# Substitutions in a minibinder against an HTH marR-type domain-containing protein

The target was an HTH marR-type domain-containing protein.

Target sequence: MGKVSTFSPAQQAEHTSSKVVVALERLSEAFRVLLWQEATQYGLSPIQIQVLTFLLHYPEEKRTVTSLASHFNMTKATISDAVKSLEQKQYLVRKPSTKDTRSHFLQLLKEGRTVAKKVEHFALPLLETVEMAPAKEQAALLEQLMQLIYQLNQQAVITTQHMCFNCQHYTVKKGHYCTLFKLPMKQADLRVDCPVFELREEEE

Starting binder sequence: NSEKEIKKEIKSLLKPAYKVLKYIKNDDGSIDKWLVKIAEKIFKKLKPLEKYMTESDKDLFYHFIDVYNLIQQ

Backbone model:
């Protein structure tokens, strides 16, 4: 398996899978370009924009260095450095948890919230491009991307994402199904980052 | 339906109701519209079972209703 170069023009000419991988690489580069444009404008790093955007929308129990590192598939050290820089800029503070005084969560300050709201739209060009497709095609693309993410997680290439396919409550009946809410899930109903996600326990 | 099955159904609906309450309002004040739809479905299933609820179950059920109504404002 894999004796032929994925990126060679000959491989791409003959194999759709190779073209898909190349296209994903180019989309990843486009995503980084959009992040970098916002980073430059605000004197921030791309990671700091991602942290600010996350802290703007996610609940208190997820506002930890550990959760951020897992969410973005980065080391705790990398996230901690970004957080320290944002703290020095007065964009956030660390607060002790009321439930466990040894644990801390990150809280945006007023200026940090203001900046987060300005930069969170960095991916709008990509969003608008996706929105040009019919809704049925958008839903099919979502599921295919989630399948790739799931398989790469199973191979330990990336961390476990909080999506339906990794959730304890996910199963397949006549299609995708959520056992927590006892609901069938159409492609468009699938969550890439579900607020009620629970990690599936290892089998005995 | 037996009383045992009704009480089992009440418990099976209150668990996801608690999850909805916890996450339906984001820290930025925005509302998760997907969870609003889930809340409506849970409410419709729980409402006819109200008379079979214990006091503990009713406390959670009424809290659920209060949060849902506040969000609809």
């Amino acid at each position: 398996m894999g004796k032929v170069s994925t990126f060679s023009p000959a491989q791409q000419a003959e194999h759709t899978s190779s073209k898909v991988v190349v296209a994903l690489e180019r989309l990843s580069e486009a995503f980084r370009v959009l992040l970098w444009q916002e980073a430059t404008q605000y004197g921030l790093s791309p990671i700091q924009i991602q942290v600010l955007t996350f802290l703007l929308h996610y609940p208190e129990e997820k506002r930890t260095v550990t959760s951020l590192a897992s969410h973005f598939n980065m080391t705790k050290a990398t996230i901690s450095d970004a957080v320290k820089s944002l703290e020095q800029k007065q964009y956030l503070v660390r607060k002790p948890s009321t439930k466990d005084t040894r644990s801390h969560f990150l809280q945006l300050l007023k200026e940090g919230r203001t900046v987060a709201k300005k930069v969170e739209h960095f991916a709008l060009p990509l969003l608008e491009t996706v929105e040009m497709a019919p809704a049925k095609e958008q839903a099919a693309l979502l599921e295919q991307l989630m399948q790739l993410i799931y398989q790469l997680n199973q191979q330990a290439v990336i961390t476990t994402q909080h999506m339906c396919f990794n959730c304890q409550h996910y199963t397949v009946k006549k299609g995708h199904y959520c056992t927590l809410f006892k609901l069938p899930m159409k492609q468009a109903d699938l969550r890439v980052d579900c607020p009620v996600f629970e990690l599936r326990e290892e089998e005995e | 339906n037996s009383e045992k099955e009704i009480k089992k159904e009440i418990k099976s609906l209150l668990k996801p109701a608690y999850k909805v309450l916890k996450y339906i309002k984001n820290d930025d004040g925005s509302i998760d519209k997907w969870l609003v739809k889930i809340a409506e479905k849970i409410f419709k299933k729980l409402k006819p079972l109200e008379k079979y609820m214990t006091e503990s179950d009713k406390d959670l059920f009424y809290h659920f209703i209060d949060v849902y109504n506040l969000i609809q404002q």

All structures and outcomes described here were computed, and none was measured in an assay.

## The first helix and the loop's approach to the second

The first candidate, p.Tyr23Trp in the binder's first helix, scored below the starting design, which remained the reference. Tyr23 had hydrogen-bonded to target Glu61 and rested against Pro195 and Val196, whereas the tryptophan variant could not be placed reliably. Perhaps the site needed the hydroxyl or lacked room for an indole.

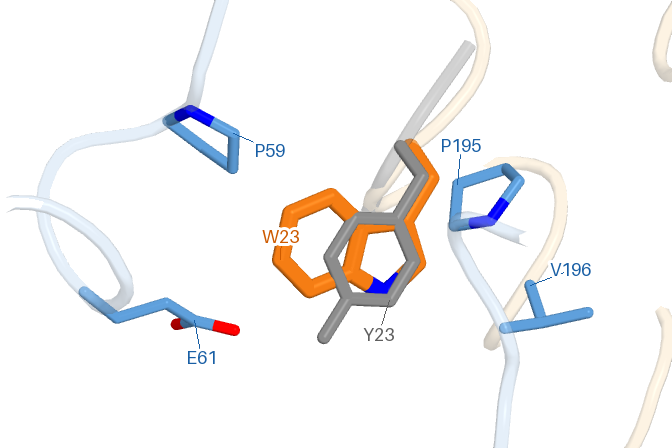
The p.Tyr23Trp substitution, with the old side chain in gray, the new one in orange, and target Pro59, Glu61, Pro195 and Val196 in blue. Throughout, dashed lines are the polar contacts of just the one model drawn; the text counts only contacts that most of the models share.

Pairing p.Lys19Ser in the first helix with p.Asp32Glu in the loop was expected to give a weaker binder. Lys19 had formed a salt bridge with target Glu198, and Asp32 with target Arg191. No dependable complex emerged, so either the lost positive charge or the longer acid could have been responsible.

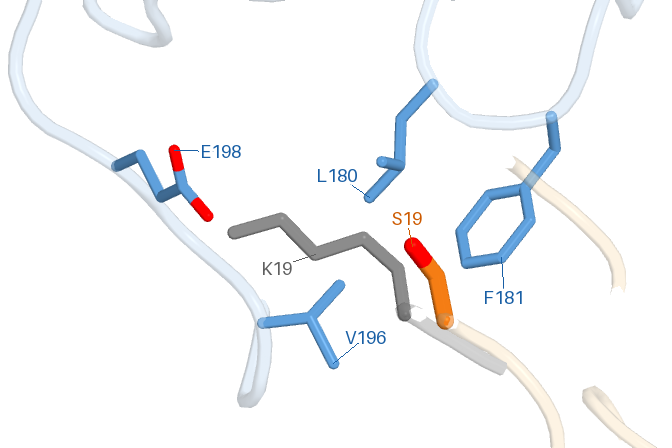
The p.Lys19Ser substitution beside target Leu180, Phe181, Val196 and Glu198.

With p.Asp32Phe in the loop and p.Ile38Val in the second helix, the modelled interface deteriorated. The binder's placement became uncertain. Phenylalanine could not replace the charge pairing with target Arg191, and valine offered less surface than isoleucine to target Phe181, but the effects were not separated.

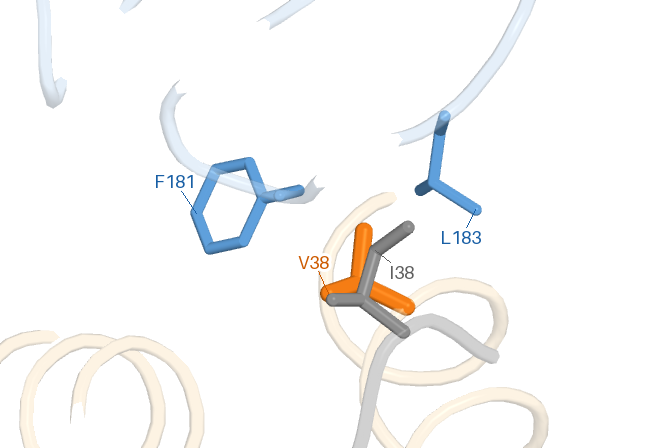
The p.Ile38Val substitution with target Phe181 and Leu183.

The loop substitution p.Asn26Asp scored above the starting design and became the reference. Asn26 had no persistent partner, while the aspartate hydrogen-bonded to target His57, plausibly because a carboxylate is a better acceptor. Binder Asp28 meanwhile exchanged its own hydrogen bond to His57 for a salt bridge with target Lys117.

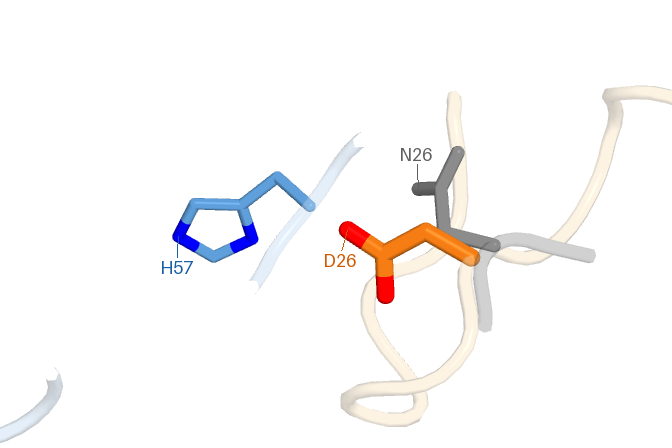
The p.Asn26Asp substitution next to target His57.

## The helices opposite target Phe181 and Lys182

A candidate carrying p.Leu35Ile in the second helix scored far below the reference. Leu35 had lain against target Phe181, and its isomer yielded no convincing binding mode. Since hydrophobicity hardly changed, shape probably mattered: isoleucine branches closer to the backbone and fits a helix differently.

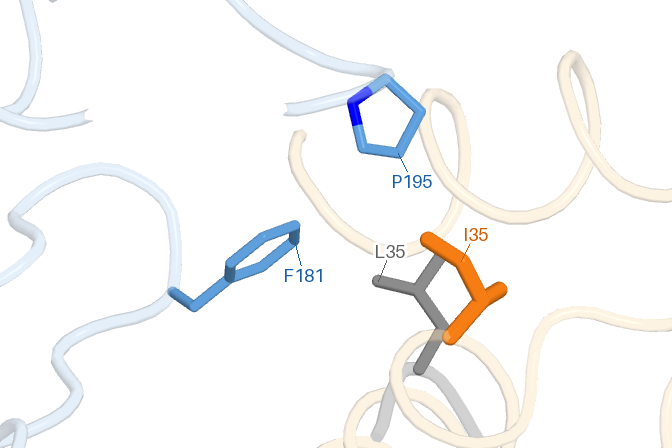
The p.Leu35Ile substitution with target Phe181 and Pro195.

Reversing a charge in the first helix with p.Glu9Lys left the modelled interface about as good as before, and the substitution was not kept. Glu9 had made a salt bridge with target Lys182, whereas lysine found no lasting contact. That bridge apparently contributed little.

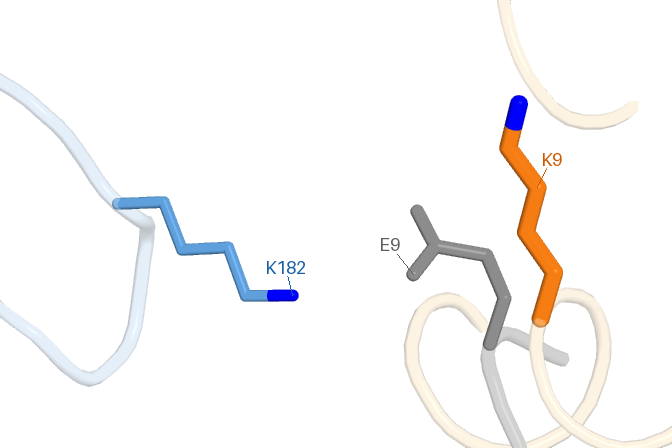
The p.Glu9Lys substitution and target Lys182.

## The loop and its flanking helices

The modelled interface improved with p.Asp28Glu in the loop, which was carried forward. Asp28 had touched target His57 and paired with Lys117, but sat near the like charge of Glu120. Glutamate kept the Lys117 bridge, added one to target Arg113, and lay against that residue and Leu56. The extra methylene seemed to carry the charge toward the basic patch and away from repulsion.

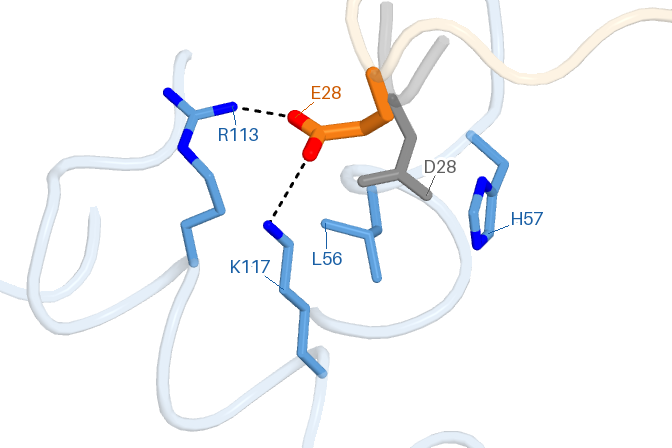
The p.Asp28Glu substitution among target Leu56, His57, Arg113 and Lys117.

The next candidate combined p.Lys19Ile in the first helix with p.Asp26Asn and p.Ser30Asn in the loop, and was expected to be a weaker binder. Ile19 preserved the packing against target Leu180 and Val196 but lost the salt bridge to Glu198. Asn26 only grazed target His57, as position 30 did before and after. The lost polar contacts were the likely cost, consistent with the earlier advantage of Asp26.

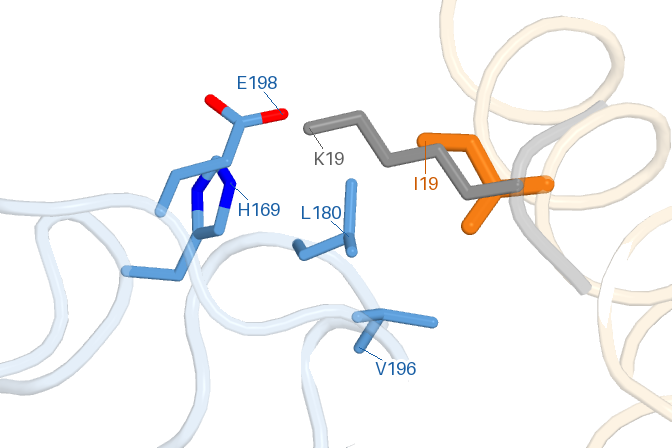
The p.Lys19Ile substitution with target His169, Leu180, Val196 and Glu198.

Together, p.Pro16Asp in the first helix and p.Ile38Leu and p.Lys45Arg in the second scored below the reference. Asp16 kept proline's contact with target Leu180, but lost Phe181 and brought a negative charge near Glu198. Leu38 still met target Phe181 but no longer Leu183, while Arg45 reached the similarly charged Lys182. Binder Val20 also left Phe181, suggesting poorer coverage of this hydrophobic patch, though no single substitution could be blamed.

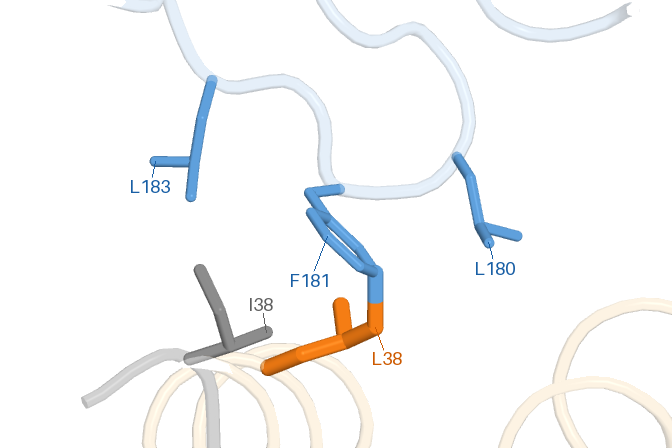
The p.Ile38Leu substitution beside target Leu180, Phe181 and Leu183.

Back in the loop, p.Glu28Leu made the modelled interface deteriorate sharply. Glu28 had bridged to target Arg113 and Lys117, and the leucine variant had no trustworthy docked position. Because both acids had been accommodated here, the missing charge was the likeliest cause.

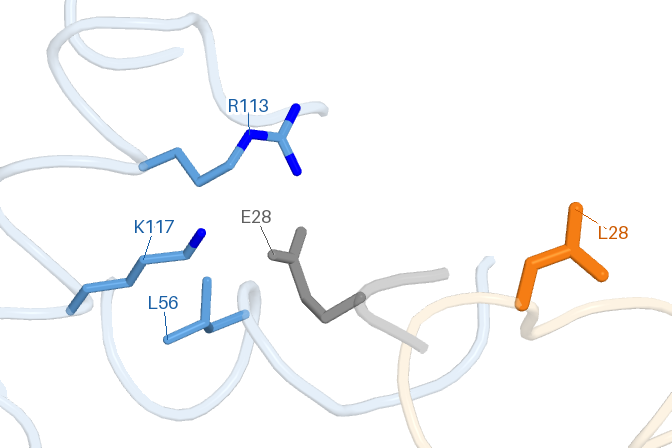
The p.Glu28Leu variant laid onto the earlier design's pose, with target Leu56, Arg113 and Lys117.

## Around target Lys182

The first-helix substitution p.Ser12Phe was expected to weaken binding. Ser12 had only brushed target Lys182 in the reference, and phenylalanine packed against it, while binder Lys41 gained contact with target Leu183. These added contacts did not explain the decline.

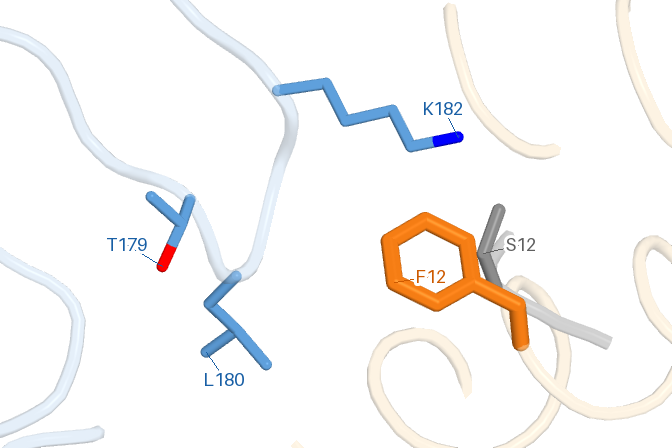
The p.Ser12Phe substitution near target Thr179, Leu180 and Lys182.

Combining p.Leu13Asp in the first helix with p.Lys45Arg in the second gave a candidate expected to be a stronger binder, and both were retained. Neither old side chain had engaged the target consistently. Asp13 now formed a salt bridge with target Lys182, while Arg45 lay against that lysine and hydrogen-bonded to the backbone of Phe181. The acid may have offset the neighbouring positive charges, although neither substitution was tested alone.

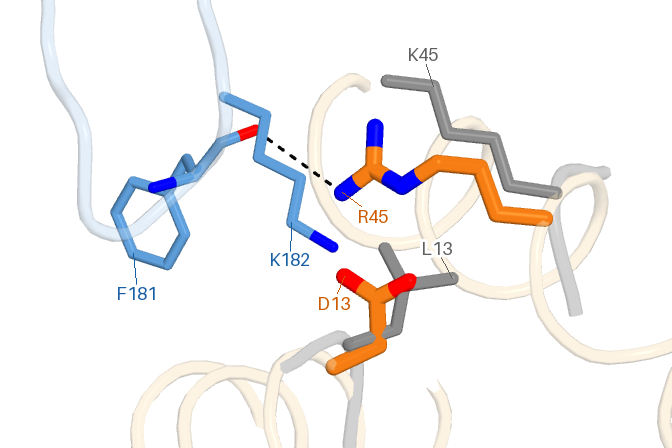
The p.Lys45Arg and p.Leu13Asp substitutions with target Phe181 and Lys182.

## From target His57 to Arg191 and Lys182

The candidate with p.Gly29Ile in the loop scored far below the reference. Glycine had made no regular contact, whereas isoleucine leaned on target His57 and Tyr58. Binder Asp26 lost its hydrogen bond to His57, and the salt bridge with target Arg63 passed from binder Asp27 to Glu28. The loop appeared to rearrange, but the contacts did not clearly account for so large a drop.

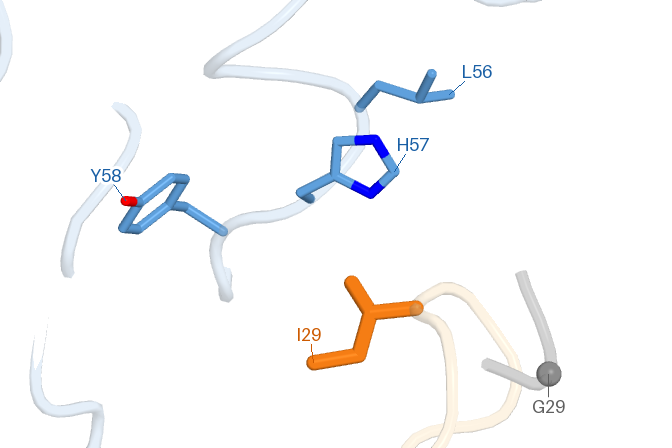
The p.Gly29Ile substitution, with the old binder laid onto the new pose, beside target Leu56, His57 and Tyr58.

When p.Gly29Ile came with p.Trp34Gln and p.Lys41Ile in the second helix, the modelled interface improved, and all three entered the reference. Ile29 again met target His57 and Tyr58, and the Asp26 hydrogen bond again disappeared. Trp34 had covered target Phe181, Leu183, Arg191 and Cys194; glutamine instead hydrogen-bonded to Arg191 and the backbone of Asp189. Ile41 touched target Leu183 as lysine had, and binder Tyr23 moved its hydrogen bond from target Glu61 to the backbone of Pro195. Given how Ile29 fared alone, one or both helix substitutions made the difference, perhaps by letting the binder settle differently.

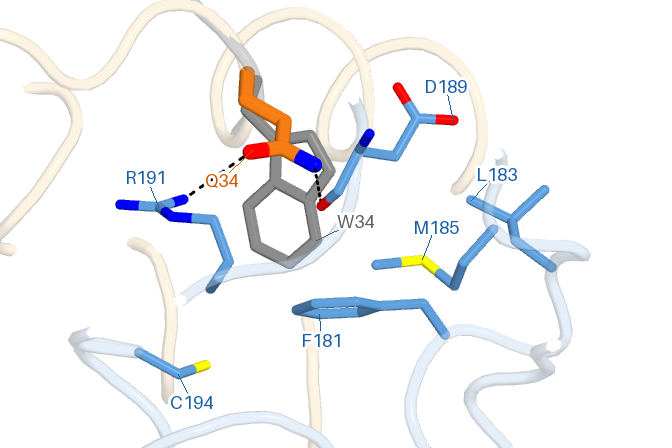
The p.Trp34Gln substitution among target Phe181, Leu183, Met185, Asp189, Arg191 and Cys194.

With p.Ser12Asn in the first helix, the candidate was expected to be a much weaker binder. Ser12 had hydrogen-bonded to target Lys182 in this reference, and asparagine scarcely reached it. Binder Lys15 also lost contact with target Leu180, although Tyr23 regained its bond to target Glu61. Taken with the phenylalanine result, this suggested that position 12 suited a small side chain.

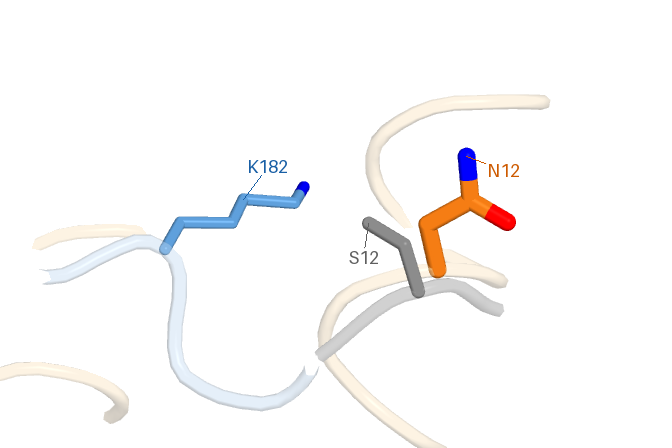
The p.Ser12Asn substitution beside target Lys182.

## The whole interface

The best design carried p.Leu13Asp, p.Asn26Asp, p.Asp28Glu, p.Gly29Ile, p.Trp34Gln, p.Lys41Ile and p.Lys45Arg. It scored far above the starting design, and its interface was predicted with confidence.

Final binder sequence: NSEKEIKKEIKSDLKPAYKVLKYIKDDEISIDKQLVKIAEIIFKRLKPLEKYMTESDKDLFYHFIDVYNLIQQ

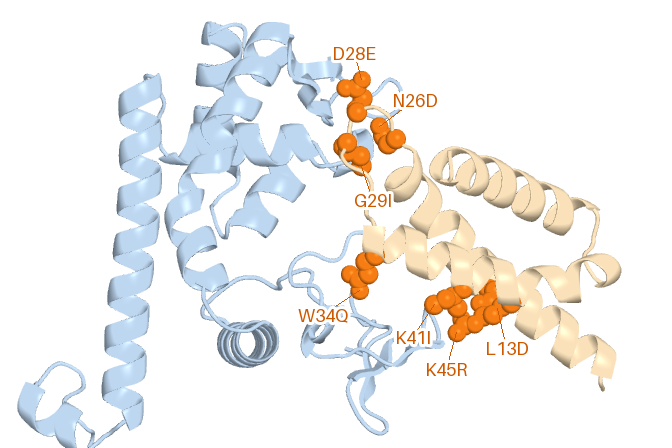
The whole final complex, with the target in pale blue, the binder in pale orange and side chains that differ from the start as orange spheres.

The predictions favored a binder that covered target Leu180, Phe181, Leu183, Pro195 and Val196 with closely fitting nonpolar surface, supplied by Pro16, Val20, Tyr23, Leu35, Ile38 and Ile41. Around this patch they favored complementary charges, with binder Asp13 facing target Lys182, Lys19 facing Glu198, Lys22 facing Glu61 and Asp32 facing Arg191. Hydrogen bonds came from the binder's small Ser12 and from Tyr23, Gln34 and Arg45, the last three reaching the target's backbone. Several of these positions were changed only in combination or never varied, so their individual value remained uncertain.

In the binder's loop, Asp26 and Glu28 were favored when introduced, although neither was among the final design's steady contacts, and Ile29 was favored only alongside Gln34 and Ile41. The predictions argued against enlarging Ser12 or Tyr23, moving the branch of Leu35, or replacing the acid at position 28 with a hydrophobic residue. More tentatively, they also argued against removing the charge of Lys19, altering Asp32 or placing an acid at position 16.